# Reading a nanobody interface with TusA, mutation by mutation

The target was the bacterial sulfurtransferase TusA: MRTVDARGLSCPEPVILTKKALEAGESMYQILVDNPTAKENVTRFATHQGYKVSYKEESEDYILTLKK

The starting nanobody, numbered sequentially along its chain, was: QVQLQESGGGLVQPGSSLRLSCAASGFTFDKYFQHWVRQAPGKGPEWVSIISLKGGLINYATSVKGRFSISRDNPSKTLYLQMNSLRPEDSAVYYCARGKRGGYFFEERISYDYRGQGTQVTVSS

In silico complex, binder last:
Amino acid sequence: MRTVDARGLSCPEPVILTKKALEAGESMYQILVDNPTAKENVTRFATHQGYKVSYKEESEDYILTLKK
Amino acid sequence: QVQLQESGGGLVQPGSSLRLSCAASGFTFDKYFQHWVRQAPGKGPEWVSIISLKGGLINYATSVKGRFSISRDNPSKTLYLQMNSLRPEDSAVYYCARGKRGGYFFEERISYDYRGQGTQVTVSS
């Protein structure tokens, strides 16, 4: 499982980093973002790529889990 | 001043367990992700594990997954690493490291700004 920390980044960078990470072809990833827009955009992208997406909040952070 | 102090290392036989502790001071511990990193003689640093602010995200290097368990106790400002089924290749100096917020992270490439002096773990028959 790979972890990507995209906190502190503006659109479109969280999606770009997620896309890069998904090139590894693994079945599970965790993506960290720190705003609702990035959470929504990464979720939409990953869902389109065939992943089931869930998330948790910790303080200001969103921890997205991508699983095929 | 930021301080991280590891303890709990030692010389053990293969198959043994050890629990490492890391006492943090000089910063707001619960505002930072924490890592364990290890370094064997003659090798570069190897990332071992990460834990998020409240443990909602935990991950391990493939070489230790299923044998090691990271945890934290925010009230006592302490990070832990439970190491079970130890192998000779686990021999290294183990460091706790304070994670930087933001930036890019994959396995084996960590972003941290402080680490402790380390605790030696030696697994030998």
């Amino acid at each position: 499982m790979r972890t990507v920390d995209a906190r502190g980044l503006s659109c479109p960078e969280p999606v770009i980093l997620t896309k890069k990470a998904l090139e590894a072809g693994e079945s599970m990833y965790q993506i960290l973002v720190d705003n609702p827009t990035a959470k929504e955009n990464v979720t939409r992208f990953a869902t389109h790529q065939g992943y089931k997406v869930s998330y948790k909040e910790e303080s200001e952070d969103y921890i997205l889990t991508l699983k095929k | 001043q930021v301080q991280l102090q590891e303890s709990g290392g030692g010389l053990v036989q293969p198959g043994s367990s050890l629990r490492l502790s890391c006492a943090a001071s000089g910063f707001t511990f619960d505002k930072y992700f924490q890592h364990w990193v290890r370094q064997a003689p003659g090798k570069g640093p190897e990332w071992v594990s990460i834990i998020s602010l409240k443990g909602g995200l935990i991950n391990y290097a493939t070489s230790v997954k299923g044998r090691f368990s990271i945890s934290r106790d925010n009230p006592s400002k302490t990070l832990y690493l439970q190491m079970n089924s130890l192998r000779p290749e686990d021999s290294a100096v183990y460091y706790c490291a304070r994670g930087k917020r933001g930036g890019y992270f994959f396995e084996e490439r960590i972003s941290y700004d402080y680490r402790g002096q380390g605790t030696q773990v030696t697994v030998s028959s």

All structures and binding effects described here were predicted by computation, and none was measured in an experiment.

## Candidate 1: p.Phe33Ser, p.Tyr104Phe and p.Phe106Trp

Three aromatic binder residues changed together. Phe33 in CDR1 had rested against the target's Arg7 and Leu32. In CDR3, Tyr104 had touched TusA's Leu17, and Phe106 its Arg2, Val4 and Ala21.

The combination was predicted to destabilize the complex, so the starting design remained the baseline. No reliable binding pose emerged. Lost packing at position 33 or crowding by tryptophan could have contributed.

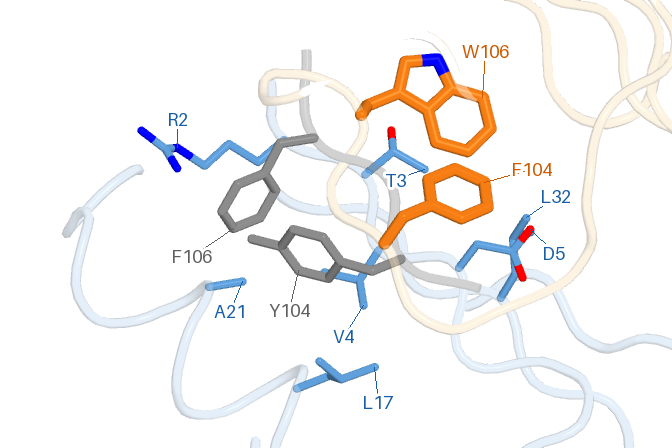
Binder mutations p.Phe106Trp and p.Tyr104Phe, with old side chains in gray, new ones in orange, and target residues including Val4, Leu17 and Ala21 in blue. Throughout, dashed lines are the polar contacts of just the one model drawn; the text goes by what most predictions agree on, which may be fewer bonds.

## Candidate 2: p.Ser52Gly and p.Tyr104Gln

The binder's Ser52, in CDR2, had formed a hydrogen bond with TusA's Glu58, while its Tyr104 had leaned on TusA's Leu17.

The modelled interface deteriorated sharply, and the nanobody could not be placed with confidence. Glycine has no hydroxyl to offer a carboxylate, which may have mattered, although the glutamine could also have been responsible.

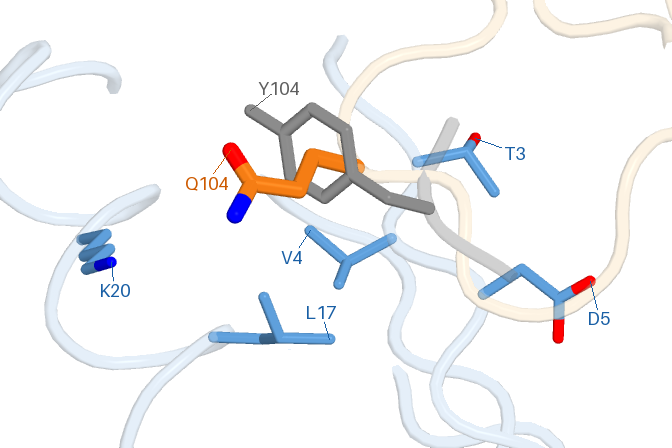
Binder mutation p.Tyr104Gln beside target residues Val4, Asp5, Leu17 and Lys20.

## Candidate 3: p.Lys54Asn and p.Gly55His

Both CDR2 residues had hydrogen-bonded to the target's Glu58 through their backbones, and Lys54 had also packed against it.

Predicted stability was essentially unchanged, and the baseline stayed. In the binder, Asn54 kept the backbone bond, His55 only grazed the glutamate, and Leu53 gained packing against it. That gain may have offset the losses, and the lysine's charge appeared dispensable here.

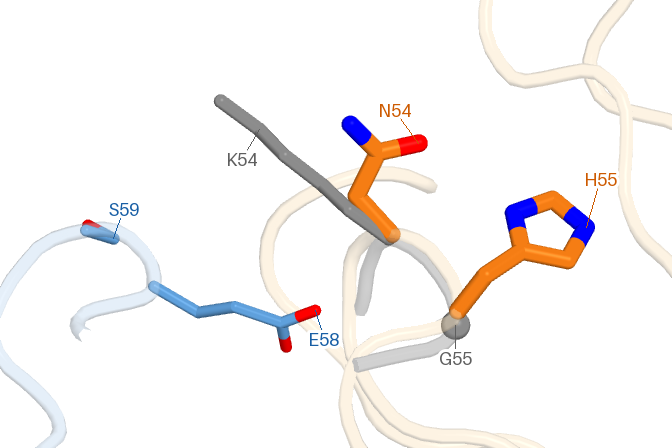
Binder mutations p.Lys54Asn and p.Gly55His with the target's Glu58 and Ser59.

## Candidate 4: p.Leu53Lys, p.Asn59Asp and p.Phe106Arg

In CDR2, Leu53 had made a backbone hydrogen bond to TusA's Glu58. Binder Asn59 had packed against the target's Met1 and bonded to its backbone and to Thr3. In CDR3, Phe106 had covered TusA's Arg2, Val4 and Ala21.

The modelled interface improved, making this the new baseline. Lys53 kept the backbone bond and added a salt bridge to the target's Asp61, despite lying near its positively charged Arg7. Asp59 held only Thr3, and Arg106 found no steady partner. The salt bridge plausibly outweighed these losses, though no mutation was tested alone.

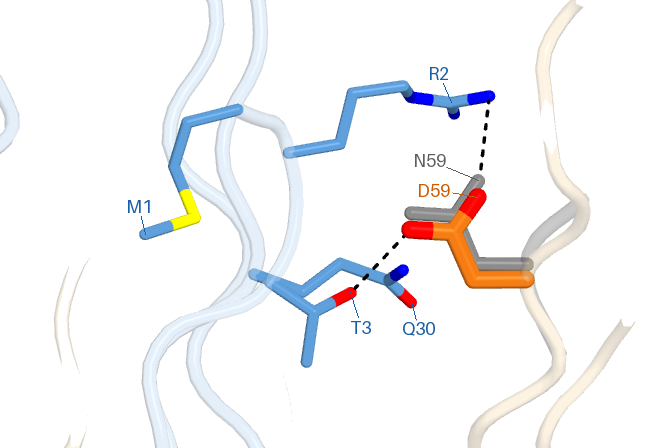
Binder mutation p.Asn59Asp among target residues Met1, Arg2, Thr3 and Gln30.

## Candidate 5: p.Leu57His, p.Tyr104Asn and p.Phe105Glu

In the new baseline, CDR2's Leu57 nestled among the target's Thr3, Gln30, Leu32 and Ile63. Binder Tyr104 only brushed TusA's Val4, Asp5 and Leu17, while neighbouring Phe105 lay on TusA's helical Leu17, Lys20 and Ala21.

These mutations were predicted to destabilize the complex severely, leaving no trustworthy pose. Putting polar or charged groups against largely nonpolar surfaces was a likely cause, since they shed water without necessarily finding a partner.

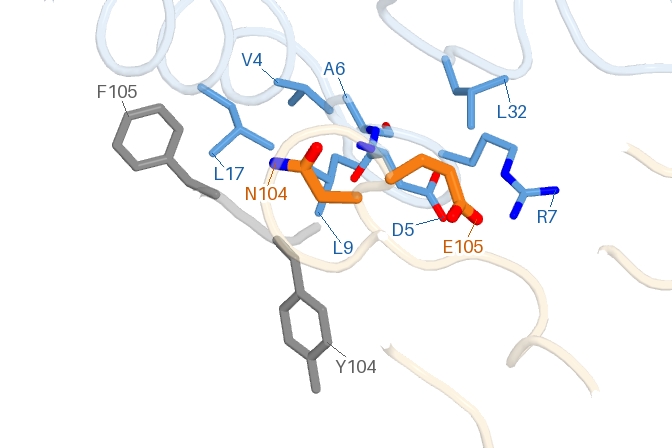
Binder mutations p.Phe105Glu and p.Tyr104Asn, laid onto the earlier design's pose, near target residues Val4, Asp5, Arg7 and Leu17.

## Candidate 6: p.Phe33Asn and p.Lys53Ser

The binder's Phe33 had packed against TusA's Arg7 and Leu32. Its Lys53 had supplied the salt bridge to TusA's Asp61 and a backbone bond to Glu58.

A large deterioration of the modelled interface followed, with no dependable geometry to inspect. Serine cannot form a salt bridge and asparagine offers little nonpolar surface, so either could have hurt.

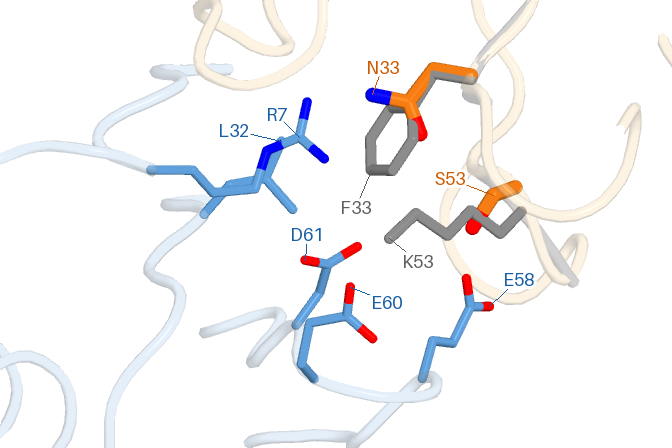
Binder mutations p.Lys53Ser and p.Phe33Asn, overlaid on the earlier pose, with target residues Arg7, Leu32, Glu58 and Asp61.

## Candidate 7: p.Phe33Ile and p.Asp59Asn

Binder Phe33, lying against the target's Arg7 and Leu32, became a smaller, branched hydrophobic residue. Binder Asp59, bonded to the target's Thr3, returned to asparagine.

The pair was predicted to stabilize the complex and was carried forward. Ile33 retained packing on Arg7, and Asn59 regained the bond to the backbone of TusA's Met1 while keeping Thr3. Elsewhere, binder Gly56 gained a backbone bond to target Lys56, and binder Arg101 stopped packing against target Arg7. Unlike aspartate, an asparagine side chain can donate a hydrogen bond, which may explain part of the improvement.

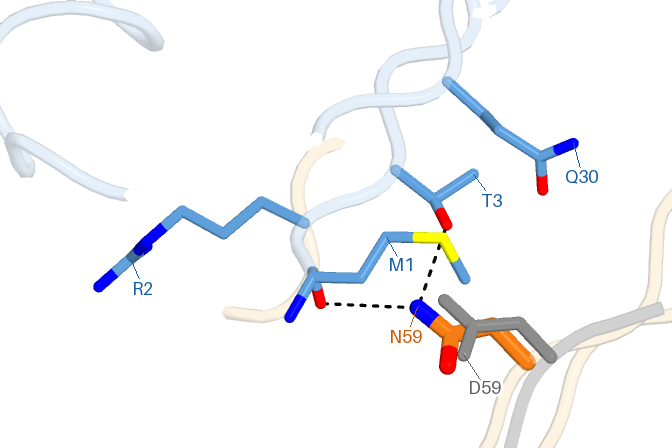
Binder mutation p.Asp59Asn beside the target's Met1, Arg2, Thr3 and Gln30.

## Candidate 8: p.Lys53Tyr and p.Gly103His

Binder Lys53 had engaged TusA's Asp61 and Glu58, whereas Gly103 in CDR3 had made only glancing contact with TusA's Asp5 and Arg7.

The modelled interface deteriorated greatly, and the binding arrangement became uncertain. Tyrosine removed the charge that paired with Asp61, and histidine may have strained a loop that relied on glycine's flexibility.

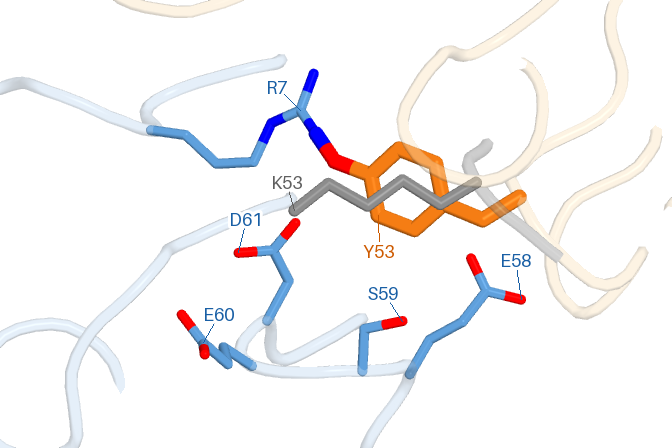
Binder mutation p.Lys53Tyr with target residues Arg7, Glu58, Glu60 and Asp61.

## Candidate 9: p.Lys54Tyr and p.Gly102Tyr

Tyrosines replaced binder Lys54, which had packed and backbone-bonded against the target's Glu58, and CDR3's Gly102, which had skimmed the target's Arg7, Gly8 and Leu9.

Strong destabilization was predicted, without a credible pose. Position 54 had tolerated asparagine earlier, so the bulk of the new rings seemed a likelier problem than the missing charge.

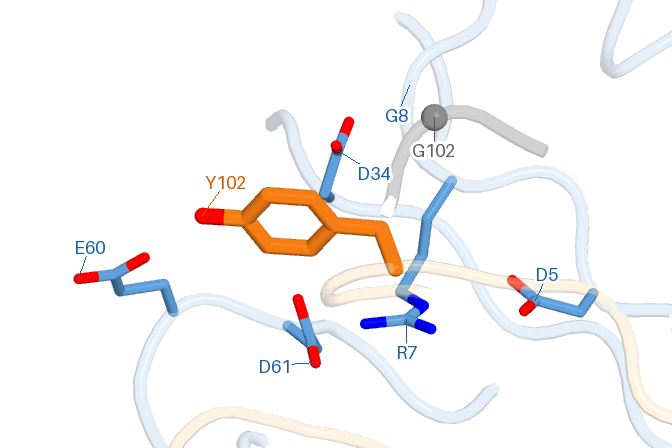
Binder mutation p.Gly102Tyr, placed on the earlier pose, near target residues Asp5, Arg7, Gly8 and Asp34.

## Candidate 10: p.Lys54Asp, p.Asn59Thr and p.Glu107Met

The binder's Lys54 had sat against TusA's Glu58, and its Asn59 had bonded to TusA's Met1 and Thr3. Glu107 in CDR3 had hydrogen-bonded to the backbone of that same threonine.

Together, the mutations were predicted to destabilize the complex heavily. New contacts could not be assigned, but aspartate may have been repelled by Glu58, while threonine and methionine may have failed to preserve the hydrogen bonds.

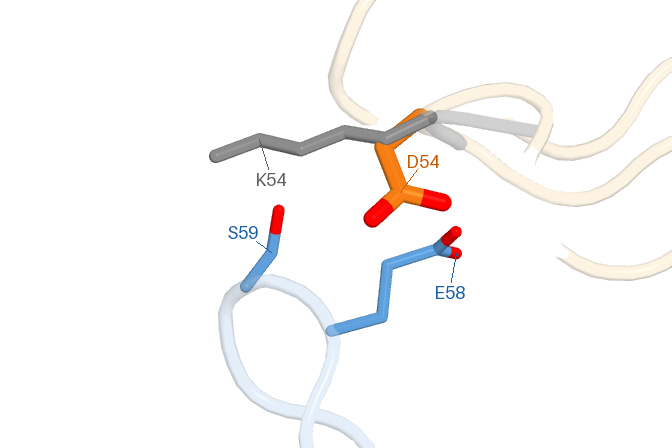
Binder mutation p.Lys54Asp, superimposed on the earlier pose, beside the target's Glu58 and Ser59.

## Candidate 11: p.Ser52Thr and p.Lys53Ser

These CDR2 neighbours had both hydrogen-bonded to the target's Glu58, with Lys53 also reaching its Asp61.

Here the modelled interface deteriorated steeply and no convincing pose remained. As in candidate 6, serine at position 53 could not supply the salt bridge, a plausible shared cause. Whether threonine's extra methyl group also interfered was unresolved.

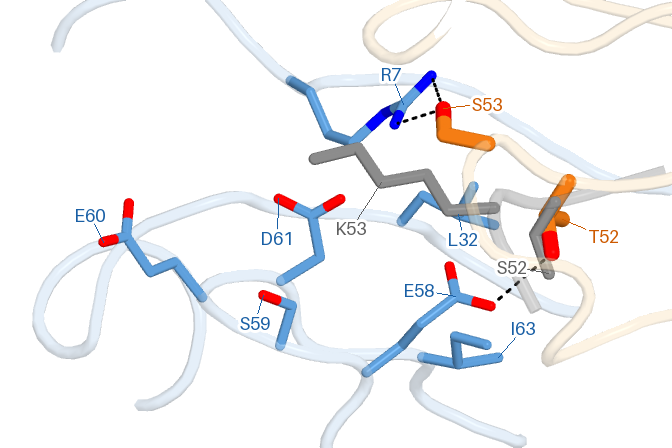
Binder mutations p.Lys53Ser and p.Ser52Thr among target residues Arg7, Glu58, Asp61 and Ile63.

## Candidate 12: p.Ile33Tyr, p.Lys53Gln and p.Lys100Tyr

Binder Ile33 had touched TusA's Arg7, and binder Lys53 its Glu58 and Asp61. Lys100, in CDR3, had no consistent contact with the target.

The complex was predicted to be far less stable, and its geometry was unclear. Glutamine is long and polar but neutral, so the result fitted a preference for positive charge at position 53, although either tyrosine could have contributed.

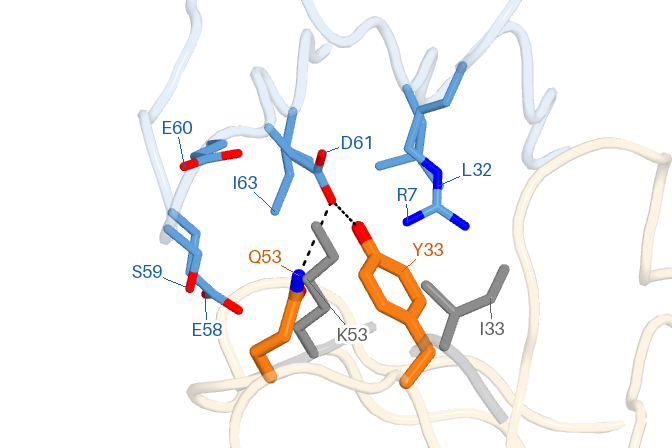
Binder mutations p.Lys53Gln and p.Ile33Tyr with the target's Arg7, Leu32, Glu58 and Asp61.

## Candidate 13: p.Ser52His, p.Leu57Tyr and p.Ile58Leu

All three mutations fell in CDR2. Ser52 had bonded to TusA's Glu58, Leu57 had fitted against its Thr3, Gln30 and Ile63, and Ile58 had lightly touched its Met1 and Gln30.

The modelled interface deteriorated badly, with no reliable placement of the nanobody. Rings at positions 52 and 57 may have been too large for the space against the target's strands.

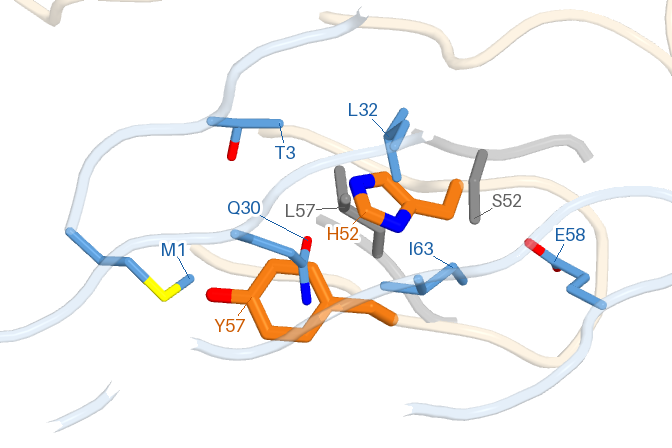
Binder mutations p.Leu57Tyr and p.Ser52His near target residues Thr3, Gln30, Glu58 and Ile63.

## Candidate 14: p.Tyr104Lys and p.Arg106Phe

In CDR3, Tyr104 had rested on the target's Leu17. Arg106, which reverted to the starting phenylalanine, had scarcely reached the target's Thr3.

This candidate was predicted to stabilize the complex and became the baseline. Lys104 still packed against Leu17, presumably through its long hydrocarbon stem, and Phe106 settled onto TusA's Val4, Leu17, Lys20 and Ala21. Binder Phe105 gained packing on target Asp5, while binder Glu108 lost a salt bridge to target Arg2. Covering the nonpolar patch with a ring probably helped, though the two mutations were not separated.

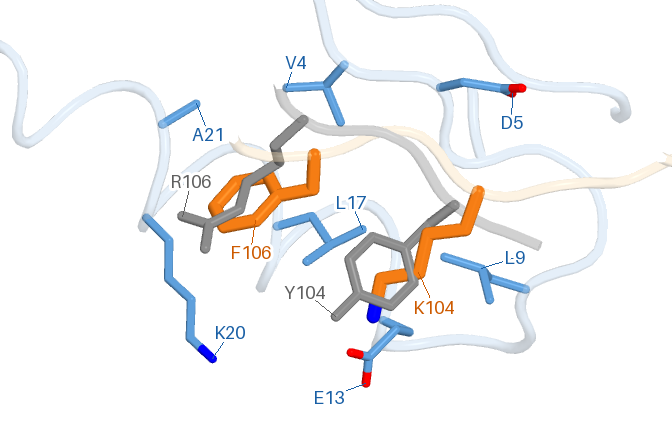
Binder mutations p.Arg106Phe and p.Tyr104Lys with target residues Val4, Leu17, Lys20 and Ala21.

## Candidate 15: p.Leu57Trp and p.Asn59Phe

Aromatic residues replaced binder Leu57, which had contacted TusA's Thr3, Gln30 and Ile63, and binder Asn59, the hydrogen-bonding partner of TusA's Met1 and Thr3.

The prediction was a major destabilization, with no well-defined pose. Phenylalanine cannot reproduce the amide's hydrogen bonds, and tryptophan may have overfilled the leucine's site.

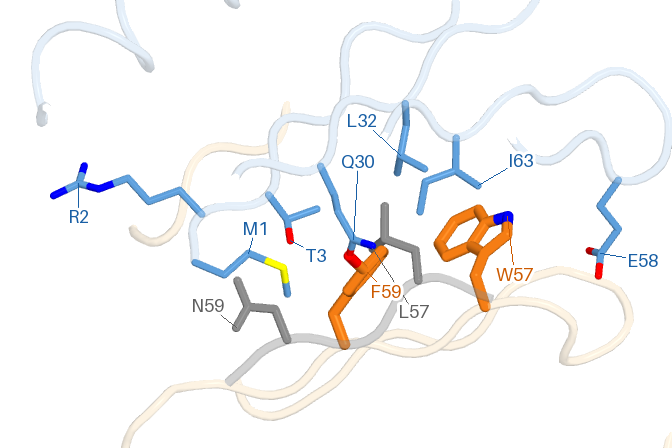
Binder mutations p.Leu57Trp and p.Asn59Phe beside the target's Met1, Thr3, Gln30 and Ile63.

## Candidate 16: p.Gly56Gln, p.Leu57Met and p.Asn59Ile

The backbone of binder Gly56 had bonded to the target's Lys56 and Glu58. Further along CDR2, Leu57 had packed against TusA's Thr3, Gln30 and Ile63, and Asn59 had held its Met1 and Thr3.

The modelled interface deteriorated drastically, leaving the new contacts unknown. Isoleucine's lack of a polar group was one possible cause, and a distorted turn after the loss of glycine was another.

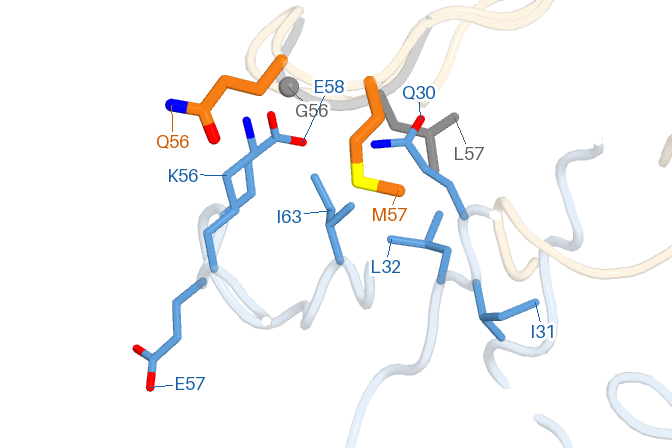
Binder mutations p.Leu57Met and p.Gly56Gln, laid onto the earlier pose, with target residues Gln30, Lys56, Glu58 and Ile63.

## The resulting design

Candidate 14 was the best overall, differing from the start by p.Phe33Ile, p.Leu53Lys and p.Tyr104Lys. It was predicted to form a far more stable complex than the starting nanobody, although confidence in its interface was only moderate.

Its sequence was: QVQLQESGGGLVQPGSSLRLSCAASGFTFDKYIQHWVRQAPGKGPEWVSIISKKGGLINYATSVKGRFSISRDNPSKTLYLQMNSLRPEDSAVYYCARGKRGGKFFEERISYDYRGQGTQVTVSS

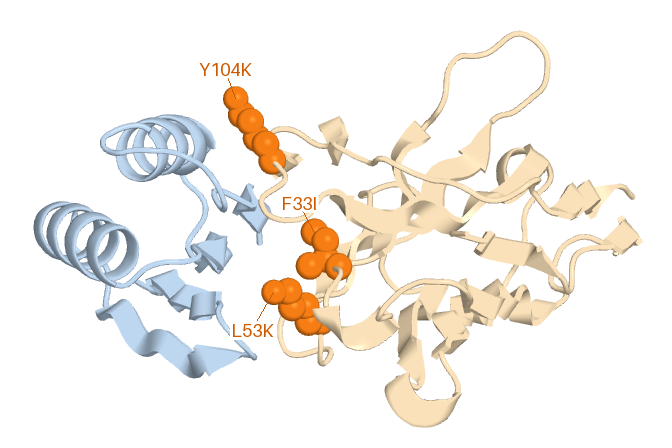
The whole final complex, with TusA in pale blue, the nanobody in pale orange, and side chains that differ from the start as orange spheres.

## What TusA wants from a binder

The predictions favored a CDR2 that gripped the target's Glu58 through a small hydroxyl side chain at position 52 and the backbone of residues 53 to 56, with a positive Lys53 reaching the target's Asp61. They also favored a medium-sized hydrophobic Leu57 against TusA's strands and an amide at binder position 59 for TusA's Met1 and Thr3, although aspartate was tolerated there.

Elsewhere, the preferred contacts were mostly packing. Binder Ile33 lay against target Arg7, the long side chain of binder Lys104 met target Leu17, and the ring of binder Phe106 covered TusA's Val4, Leu17, Lys20 and Ala21. Binder Phe105 packed against target Thr3 and Asp5 and bonded to the latter backbone to backbone.

The predictions disfavored candidates that replaced the binder's Ser52 or Lys53, put rings at position 57 or in place of the CDR3 glycines, made position 33 small and polar, or made position 59 hydrophobic. Acidic residues at positions 54 and 105 also appeared only in poorly faring candidates. Because every candidate combined mutations, these preferences remain inferences about the individual positions.